# Side-chain swaps in a nanobody against a tetrahydromethanopterin synthesis protein

The starting design was a 121-residue nanobody, modelled with all three of its binding loops (CDRs) against a bacterial tetrahydromethanopterin synthesis protein.

Target sequence: MIIEVIFSTVGEDGCPNFAPMGVTWGEEELIVRPFRDTHTYRNLIATGCGVANVTDDVLLFAQSALSDPVPPHFAAGQIGSVVLRDVCYWREVVVTEVGGSATRAEILCQVVGQGWRRPFLGFSRAKGAVIEAAILATRLHLHDEGEVEAAFRSYQEIVDKTGGEQEKEAMRYLRDYVRRWAVACAH

Starting nanobody: QVQLVESGGGLVQAGDSLRLSCAASGLTFKTYSMGWFRQAPGREREFVASINTVGVTSYGTDSVKGRFAISRDNAKNTMYLQMNSLKPEDTAVYYCAAIPAGYSVYEARYWGQGTQVTVSS

Predicted starting complex, target first:
Amino acid sequence: MIIEVIFSTVGEDGCPNFAPMGVTWGEEELIVRPFRDTHTYRNLIATGCGVANVTDDVLLFAQSALSDPVPPHFAAGQIGSVVLRDVCYWREVVVTEVGGSATRAEILCQVVGQGWRRPFLGFSRAKGAVIEAAILATRLHLHDEGEVEAAFRSYQEIVDKTGGEQEKEAMRYLRDYVRRWAVACAH
Amino acid sequence: QVQLVESGGGLVQAGDSLRLSCAASGLTFKTYSMGWFRQAPGREREFVASINTVGVTSYGTDSVKGRFAISRDNAKNTMYLQMNSLKPEDTAVYYCAAIPAGYSVYEARYWGQGTQVTVSS
Repeated sequence: MIIEVIFSTVGEDGCPNFAPMGVTWGEEELIVRPFRDTHTYRNLIATGCGVANVTDDVLLFAQSALSDPVPPHFAAGQIGSVVLRDVCYWREVVVTEVGGSATRAEILCQVVGQGWRRPFLGFSRAKGAVIEAAILATRLHLHDEGEVEAAFRSYQEIVDKTGGEQEKEAMRYLRDYVRRWAVACAH
Repeated sequence: QVQLVESGGGLVQAGDSLRLSCAASGLTFKTYSMGWFRQAPGREREFVASINTVGVTSYGTDSVKGRFAISRDNAKNTMYLQMNSLKPEDTAVYYCAAIPAGYSVYEARYWGQGTQVTVSS
């Protein structure tokens, strides 16, 4: 089963990194599959640890997918990494095996700590639509403009019907990004 | 109960080699960074070498780097220090240490009892 998380790592320079990713969720293990040319991969190899943050903050997901935000955070309890402050649940993990292809790693991690701060309320269609829109926004070069517009129209309808202010703000952020990308490509 | 037990020390002549071992028990070995420290009489304990959970190594000084090689065998819960081209200034008690992942080597959580290495001229 794959869980969408914000995965946090800390570089050798002490700089935290927060990246959205789907992680394979085991009982006492995780599998993460970062591309080898990412901060997540480099930090995992250098420090051997990270944090899987389960959160329902889809605005943060959208921002993390398209930029490098550093949200409020605190020190992890068992490892030299950081936990997202506005987190529902987190797992502190240690790298035990590194495999995968030359371009994409497959990193097995063992759970060494965990905690809770607030409940995850359940399924939200609006939050799901924002996650799909954020994923599409990272892959605009693989789709024609009409496909992107049709997909975003569908996602906007779901957010209008079932979303709160956070989901509406996230959709505005994503649509603004897509518009700027389309303008850049027209030149 | 966590135990780290060093072995392989002894008296050797300058230019000789020694291989130190650190056997670990009572912890999940593969989830710790492991390190070697040494302390000569009247001196502060100094960092020699470390190896993290994925096998990335670090060495304390240039004189150690290139002569010493740290390694680990997670299947045997054992860390090693291969010491080549030994010099009298390498004479010290050598300590094994276990460090939580992502921590500085100077924040080691568990320590061994030490093994004496003496290098005569």

Nothing was measured at the bench; all structures and effects on binding were a model's predictions. Residues are numbered sequentially along each chain, without an antibody numbering scheme.

In CDR1, Lys30 rested on the target's Thr96, and Thr31 lay against its strand residues Val94, Gln110 and Val112. In CDR2, Asn52 hydrogen-bonded to the target backbone at the helical residues Ile45 and Ala46. Its neighbour Thr53 touched target Val94 and hydrogen-bonded to the backbone of Val95, while Val54 met target Ile45 and Val95. In CDR3, the main chains of Ala101 and Gly102 hydrogen-bonded to those of target Gly80 and Thr47, respectively. Ala101 also touched Val94, and Tyr103 covered Ile79 and Gly80 in a target loop.

Each mutant was built from, and compared with, the best design up to that point, called the working design.

## Threonine 28 to aspartate and tyrosine 103 to phenylalanine

The first mutant combined threonine 28 to aspartate with tyrosine 103 to phenylalanine, and computed binding went down sharply. Thr28 had only grazed target Gln110, whereas Tyr103 had lain against Ile79 and Gly80. The mutant could not be placed reliably on the target. It had gained a negative charge in CDR1 and lost a hydroxyl in CDR3, and either change, or both, could have been responsible.

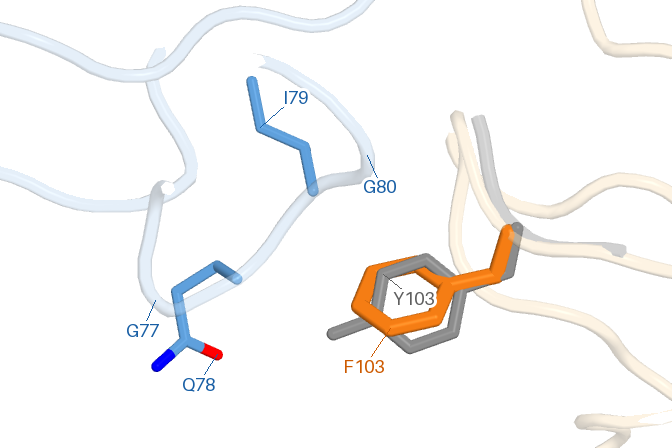
Tyrosine 103 to phenylalanine is overlaid on the earlier pose, with the old side chain gray, the new one orange and target residues Gly77 to Gly80 blue. Only one of the repeated predictions is pictured each time, with dashes for its possible hydrogen bonds; a bond that most other predictions lack is treated as absent in the text.

## Alanine 101 to proline

With alanine 101 changed to proline, predicted affinity was lower. Alanine had set its methyl group against target Val94 while its backbone bonded to Gly80. Proline adds bulk and restricts the backbone, which may have suited this part of CDR3 less well, but no dependable model of the complex emerged to confirm that.

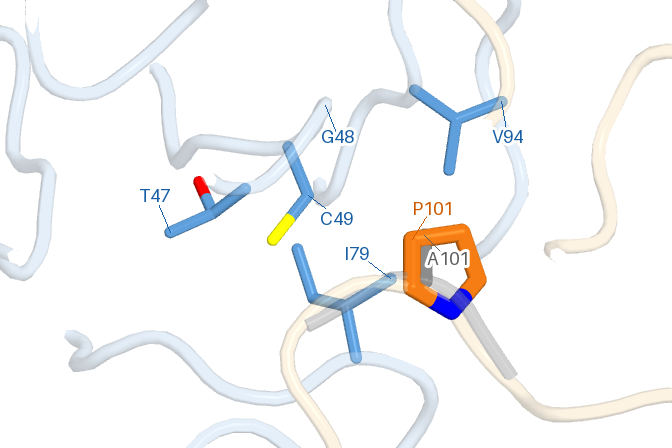
Alanine 101 to proline is shown with target Thr47, Gly48, Cys49, Ile79 and Val94.

## Alanine 101 to asparagine

Swapping alanine 101 to asparagine made the modelled interaction much weaker. The binding orientation became uncertain, leaving the fate of the contacts with target Gly80 and Val94 unknown. A larger, polar amide was plausibly a poor substitute for a methyl group beside a hydrophobic valine.

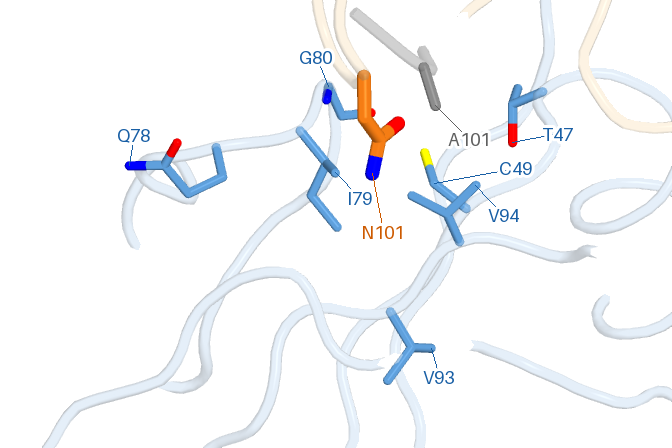
Alanine 101 to asparagine is laid onto the earlier pose near target Thr47, Cys49, Gly80 and Val94.

## Threonine 53 to glycine and valine 54 to tyrosine

A CDR2 mutant carrying threonine 53 to glycine and valine 54 to tyrosine underperformed badly in silico. The original pair had touched target Ile45, Val94 and Val95; their replacements gave no trustworthy arrangement. Glycine removed a side chain and may have loosened the loop, while tyrosine may have been too large, but these effects could not be separated. The starting nanobody remained the working design.

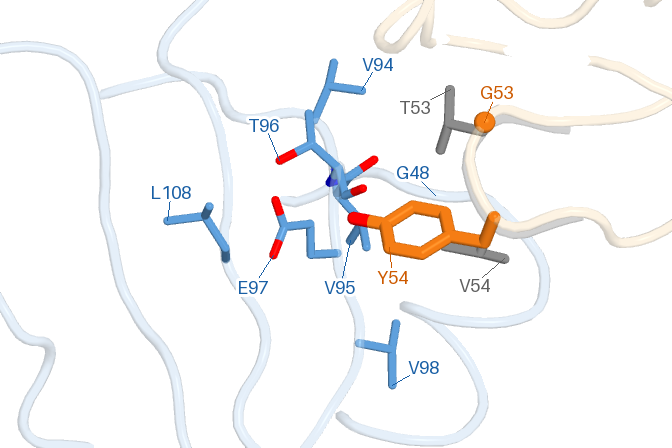
Threonine 53 to glycine and valine 54 to tyrosine are superimposed on the earlier pose beside target Gly48, Val94 to Val98, and Leu108.

## Threonine 53 to valine

The modelled interface improved when threonine 53 was changed to valine. The two residues have nearly the same shape, but valine carries a methyl in place of the hydroxyl. It gave up the hydrogen bond to target Val95, kept the contact with Val94 and added one with Gly48. Elsewhere, the bonds from Asn52 to target Ile45 and from Gly102 to target Thr47 disappeared.

Better nonpolar packing apparently outweighed these losses. An interface hydrogen bond often yields little net energy, since its partners must first give up their bonds to water. Val53 entered the working design.

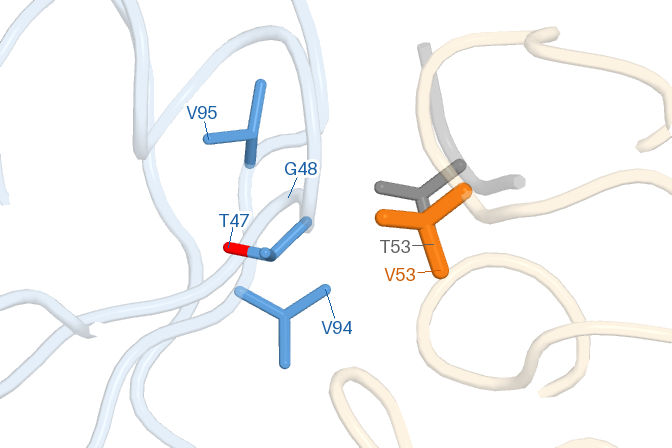
Threonine 53 to valine appears with target Thr47, Gly48, Val94 and Val95.

## Valine 56 to arginine

Changing valine 56 to arginine left predicted affinity far lower. This CDR2 valine had only brushed target Ile45, yet the mutant had no well-defined position on the target. A long, charged side chain may have been ill suited to a spot beside a hydrophobic helix residue.

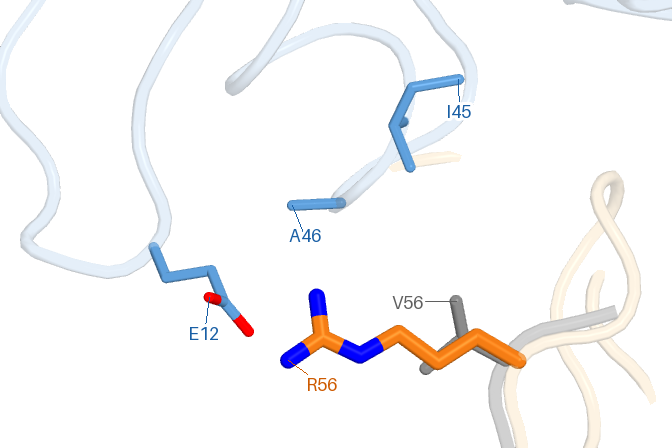
Valine 56 to arginine is overlaid on the earlier pose with target Glu12, Ile45 and Ala46.

## Valine 56 to threonine

The next swap was valine 56 to threonine, and computed binding again went down steeply. No reliable placement showed what became of the faint contact with target Ile45. Because threonine matches valine in size, bulk alone could not explain both results. The position seemed to need nonpolar character, perhaps to support CDR2 itself.

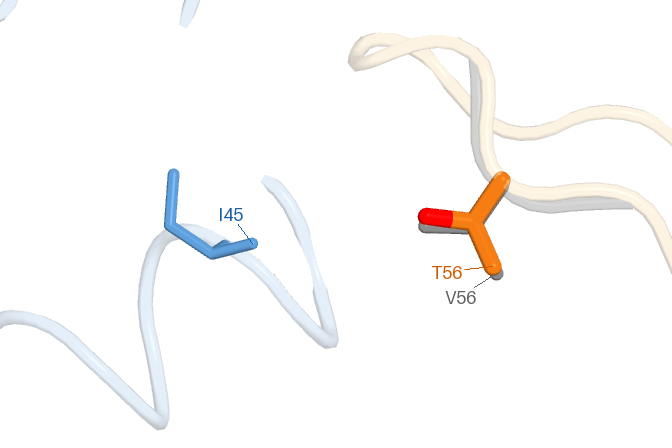
Valine 56 to threonine is laid onto the earlier pose next to target Ile45.

## Serine 33 to aspartate

With serine 33 swapped to aspartate, the modelled interface deteriorated greatly. Neither residue made a persistent contact with the target, so direct contacts did not explain the result. The nanobody did shift on the target, suggesting that the new charge in CDR1 acted indirectly, possibly by disturbing neighbouring loops.

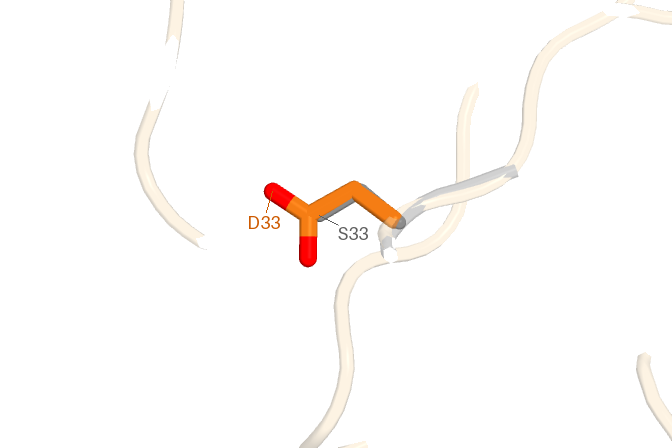
Serine 33 to aspartate is shown with the old binder laid onto the new pose and no target residue near enough to draw.

## Proline 100 to histidine

The proline 100 to histidine mutant underperformed the working design in silico. Proline had made only glancing contact with target Gln78, whereas histidine hydrogen-bonded to that residue's backbone. The new bond was evidently not enough. One possible reason is that proline had helped hold CDR3 in shape, a service that requires no contact with the target.

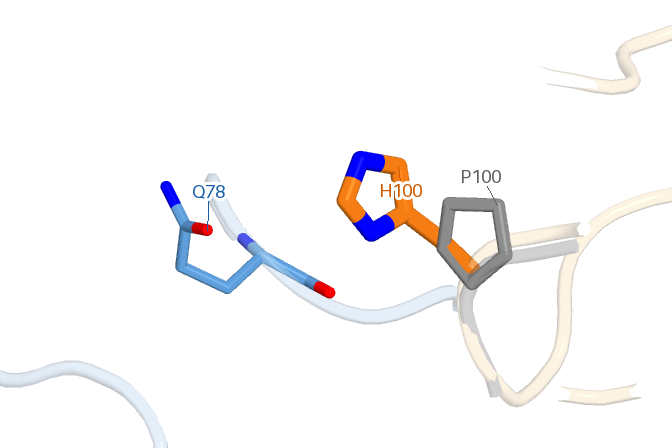
Proline 100 to histidine is drawn beside target Gln78.

## Valine 54 to tryptophan and tyrosine 103 to isoleucine

Pairing valine 54 to tryptophan with tyrosine 103 to isoleucine made the modelled interaction far weaker. Val54 had nestled against target Ile45 and Val95, and Tyr103 against Ile79 and Gly80; the new contacts could not be assigned with confidence. As with tyrosine earlier, a large ring at position 54 may have crowded the site, although both mutants carried a second swap.

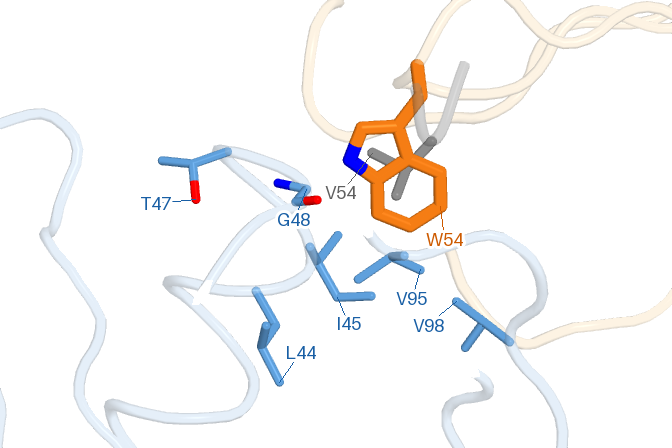
Valine 54 to tryptophan is shown among target Leu44, Ile45, Gly48, Val95 and Val98.

## Tyrosine 103 to arginine and arginine 109 to glutamine

Pairing tyrosine 103 to arginine with arginine 109 to glutamine made the modelled interaction stronger. Where tyrosine had rested on the target loop, Arg103 kept the contact with Ile79 and hydrogen-bonded to the backbone of Ala76, Gly77 and Ile79. Arginine suits such a loop because its hydrocarbon stem can lie along a nonpolar side chain while its tip donates hydrogen bonds to exposed carbonyls.

Arg109 had skimmed target Gln78, and Gln109 made no lasting contact. In CDR2, Val54 gained a contact with target Gly48. Arg103 looked the likelier source of the gain, but neither swap was tested alone. Both were carried forward alongside Val53.

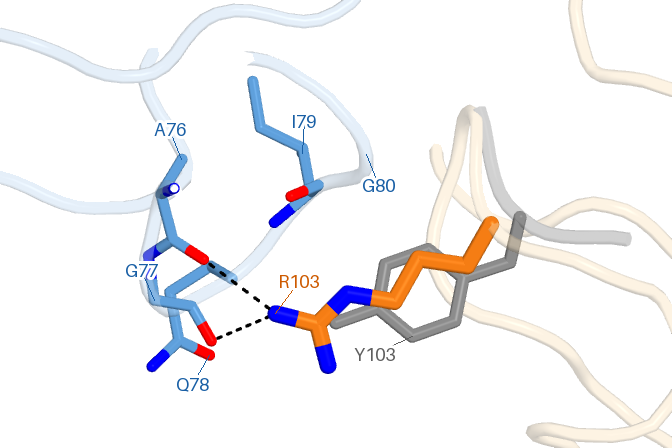
Tyrosine 103 to arginine appears with target residues Ala76 to Gly80.

## Threonine 31 to isoleucine and alanine 101 to proline

When threonine 31 to isoleucine was combined with alanine 101 to proline, computed binding went down. Ile31 still touched target Val94 but lost threonine's contacts with Gln110 and Val112. Pro101 retained the Val94 contact and the backbone bond to target Gly80, and also reached Cys49, so proline did not necessarily break that bond.

CDR2 engaged target Ile45 more closely: Asn52 bonded to its backbone, and Val54 and Val56 pressed against it, although Val54 left Gly48. These gains did not compensate. Proline had already lowered predicted affinity on its own, so the cost of Ile31, if any, stayed unclear.

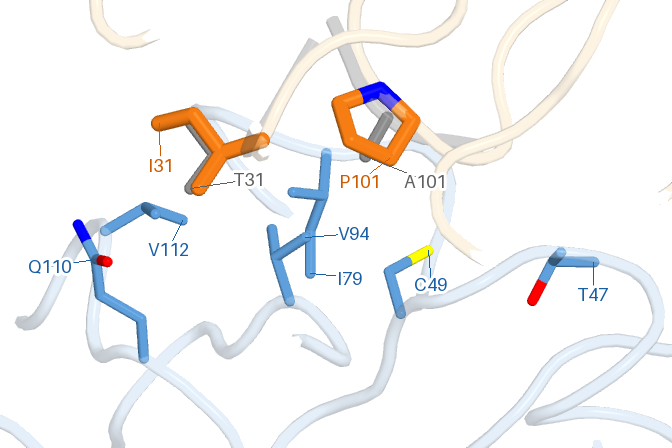
Threonine 31 to isoleucine and alanine 101 to proline are shown with target Cys49, Val94, Gln110 and Val112.

## Valine 53 to glutamine and arginine 103 to valine

For the mutant with valine 53 to glutamine and arginine 103 to valine, predicted affinity was much lower. No convincing complex was obtained. Valine's side chain could not reproduce arginine's hydrogen bonds to the target loop, and glutamine brought a longer, polar group to the position that had met target Gly48 and Val94. Either could account for the decline.

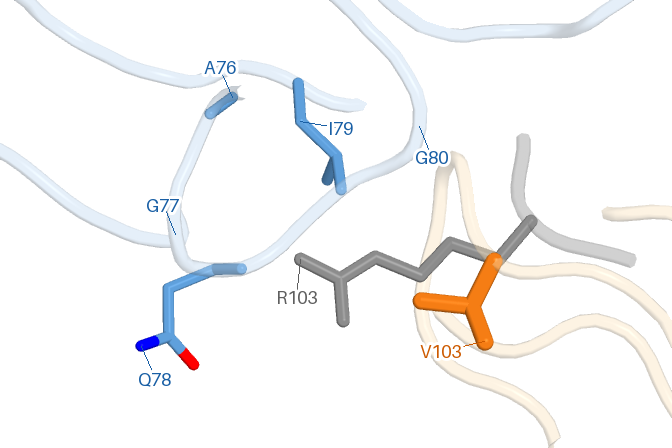
Arginine 103 to valine is superimposed on the earlier pose beside target Ala76 to Gly80.

## Lysine 30 to leucine and valine 53 to leucine

After lysine 30 to leucine and valine 53 to leucine were introduced together, the modelled interface deteriorated markedly. Leu30 did not maintain lysine's contact with target Thr96, and Leu53 touched Val94 but no longer Gly48. Val54 exchanged target Gly48 for Ile45, and Ala101 lost its contact with Val94. Leucine may have lacked the reach needed at position 30 or the compact shape needed at 53; hydrophobicity alone did not suffice.

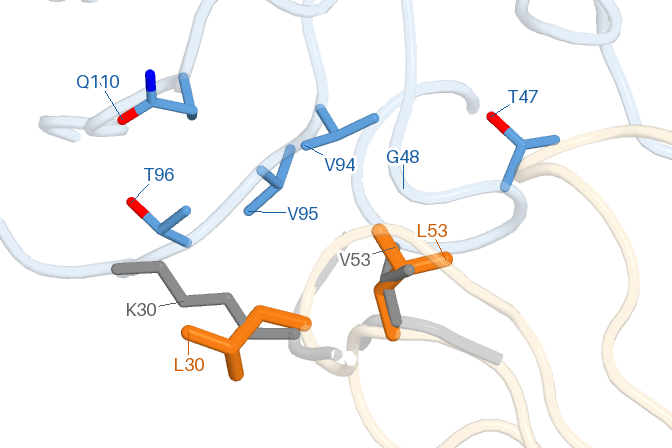
Lysine 30 to leucine and valine 53 to leucine are drawn with target Gly48, Val94, Val95 and Thr96.

## Threonine 28 to isoleucine

The threonine 28 to isoleucine mutant outperformed the working design in silico. Threonine had scarcely reached target Gln110, and isoleucine had no consistent target contact, so the contacts offered no explanation. An effect on the conformation of CDR1 was possible but unproven. Ile28 was kept.

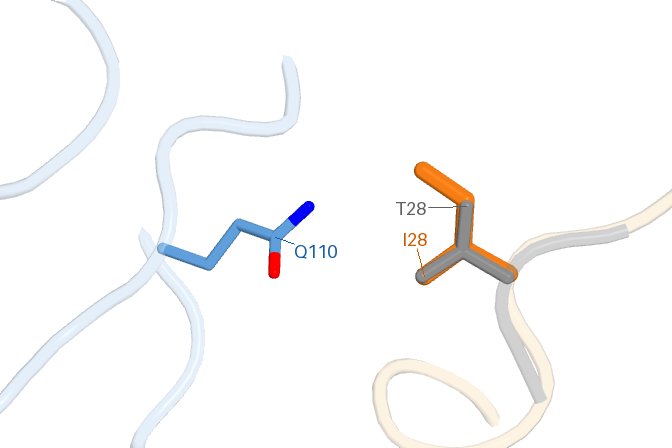
Threonine 28 to isoleucine is shown near target Gln110.

## Glycine 102 to arginine

Swapping glycine 102 to arginine sent computed binding down by a wide margin. Glycine had lightly touched target Thr47, Cys49 and Gly80, and the mutant could not be positioned with any certainty. There may have been no room for a long side chain, or CDR3 may have needed backbone angles that glycine adopts most easily. The swap was dropped.

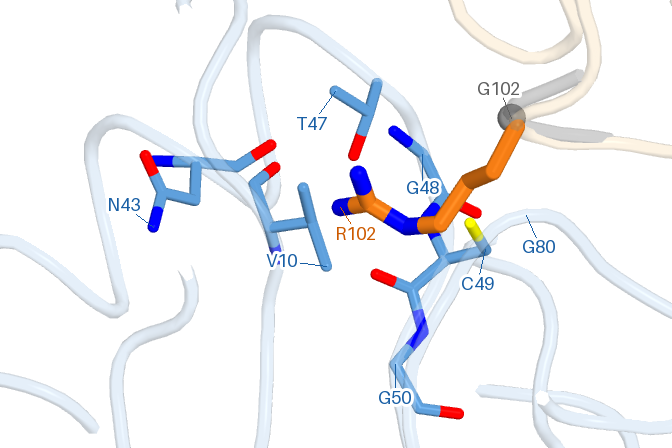
Glycine 102 to arginine is overlaid on the earlier pose among target Asn43, Thr47, Cys49 and Gly80.

## The final design

The best design overall carried threonine 28 to isoleucine, threonine 53 to valine, tyrosine 103 to arginine and arginine 109 to glutamine. It far outperformed the starting nanobody in silico, and its interface was predicted with confidence.

Final nanobody: QVQLVESGGGLVQAGDSLRLSCAASGLIFKTYSMGWFRQAPGREREFVASINVVGVTSYGTDSVKGRFAISRDNAKNTMYLQMNSLKPEDTAVYYCAAIPAGRSVYEAQYWGQGTQVTVSS

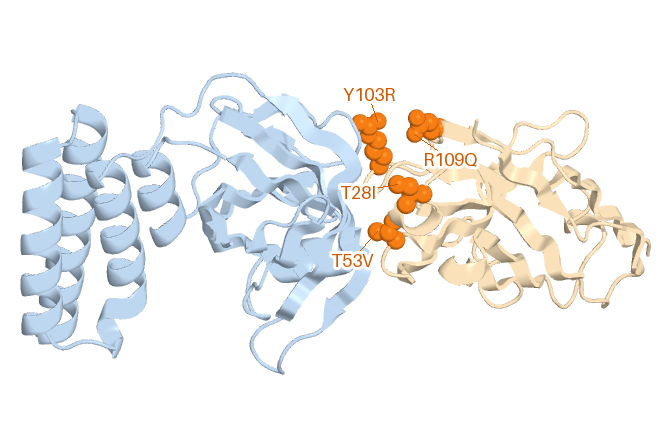
The whole final complex is shown with the target pale blue, the binder pale orange and the side chains that differ from the start as orange spheres.

## What this target wants from a binder

The predictions favored compact side chains around target Val94, which was touched by the binder's Thr31, Val53 and Ala101. Valine was preferred to threonine at position 53, and alanine to proline or asparagine at 101. Val54 extended this patch to target Gly48 and Val95, while Lys30 met Thr96 and Thr31 also reached Gln110 and Val112.

The modelled hydrogen bonds went to the target's backbone: from Asn52 to Ala46, from Ala101 to Gly80 and, in the final design, from Arg103 to Ala76 and Gly77. A long hydrogen-bond donor that could also lie against target Ile79 appeared to suit position 103, although it arrived together with Gln109.

Positions with little or no target contact mattered too, with the predictions favoring Ile28, Ser33, Val56, Pro100 and Gly102. They argued against aspartate at 33, polar or charged residues at 56, histidine at 100 and arginine at 102. Less firmly, since the evidence came from paired swaps, they also disfavored large aromatic rings at 54 and side chains longer than valine at 53.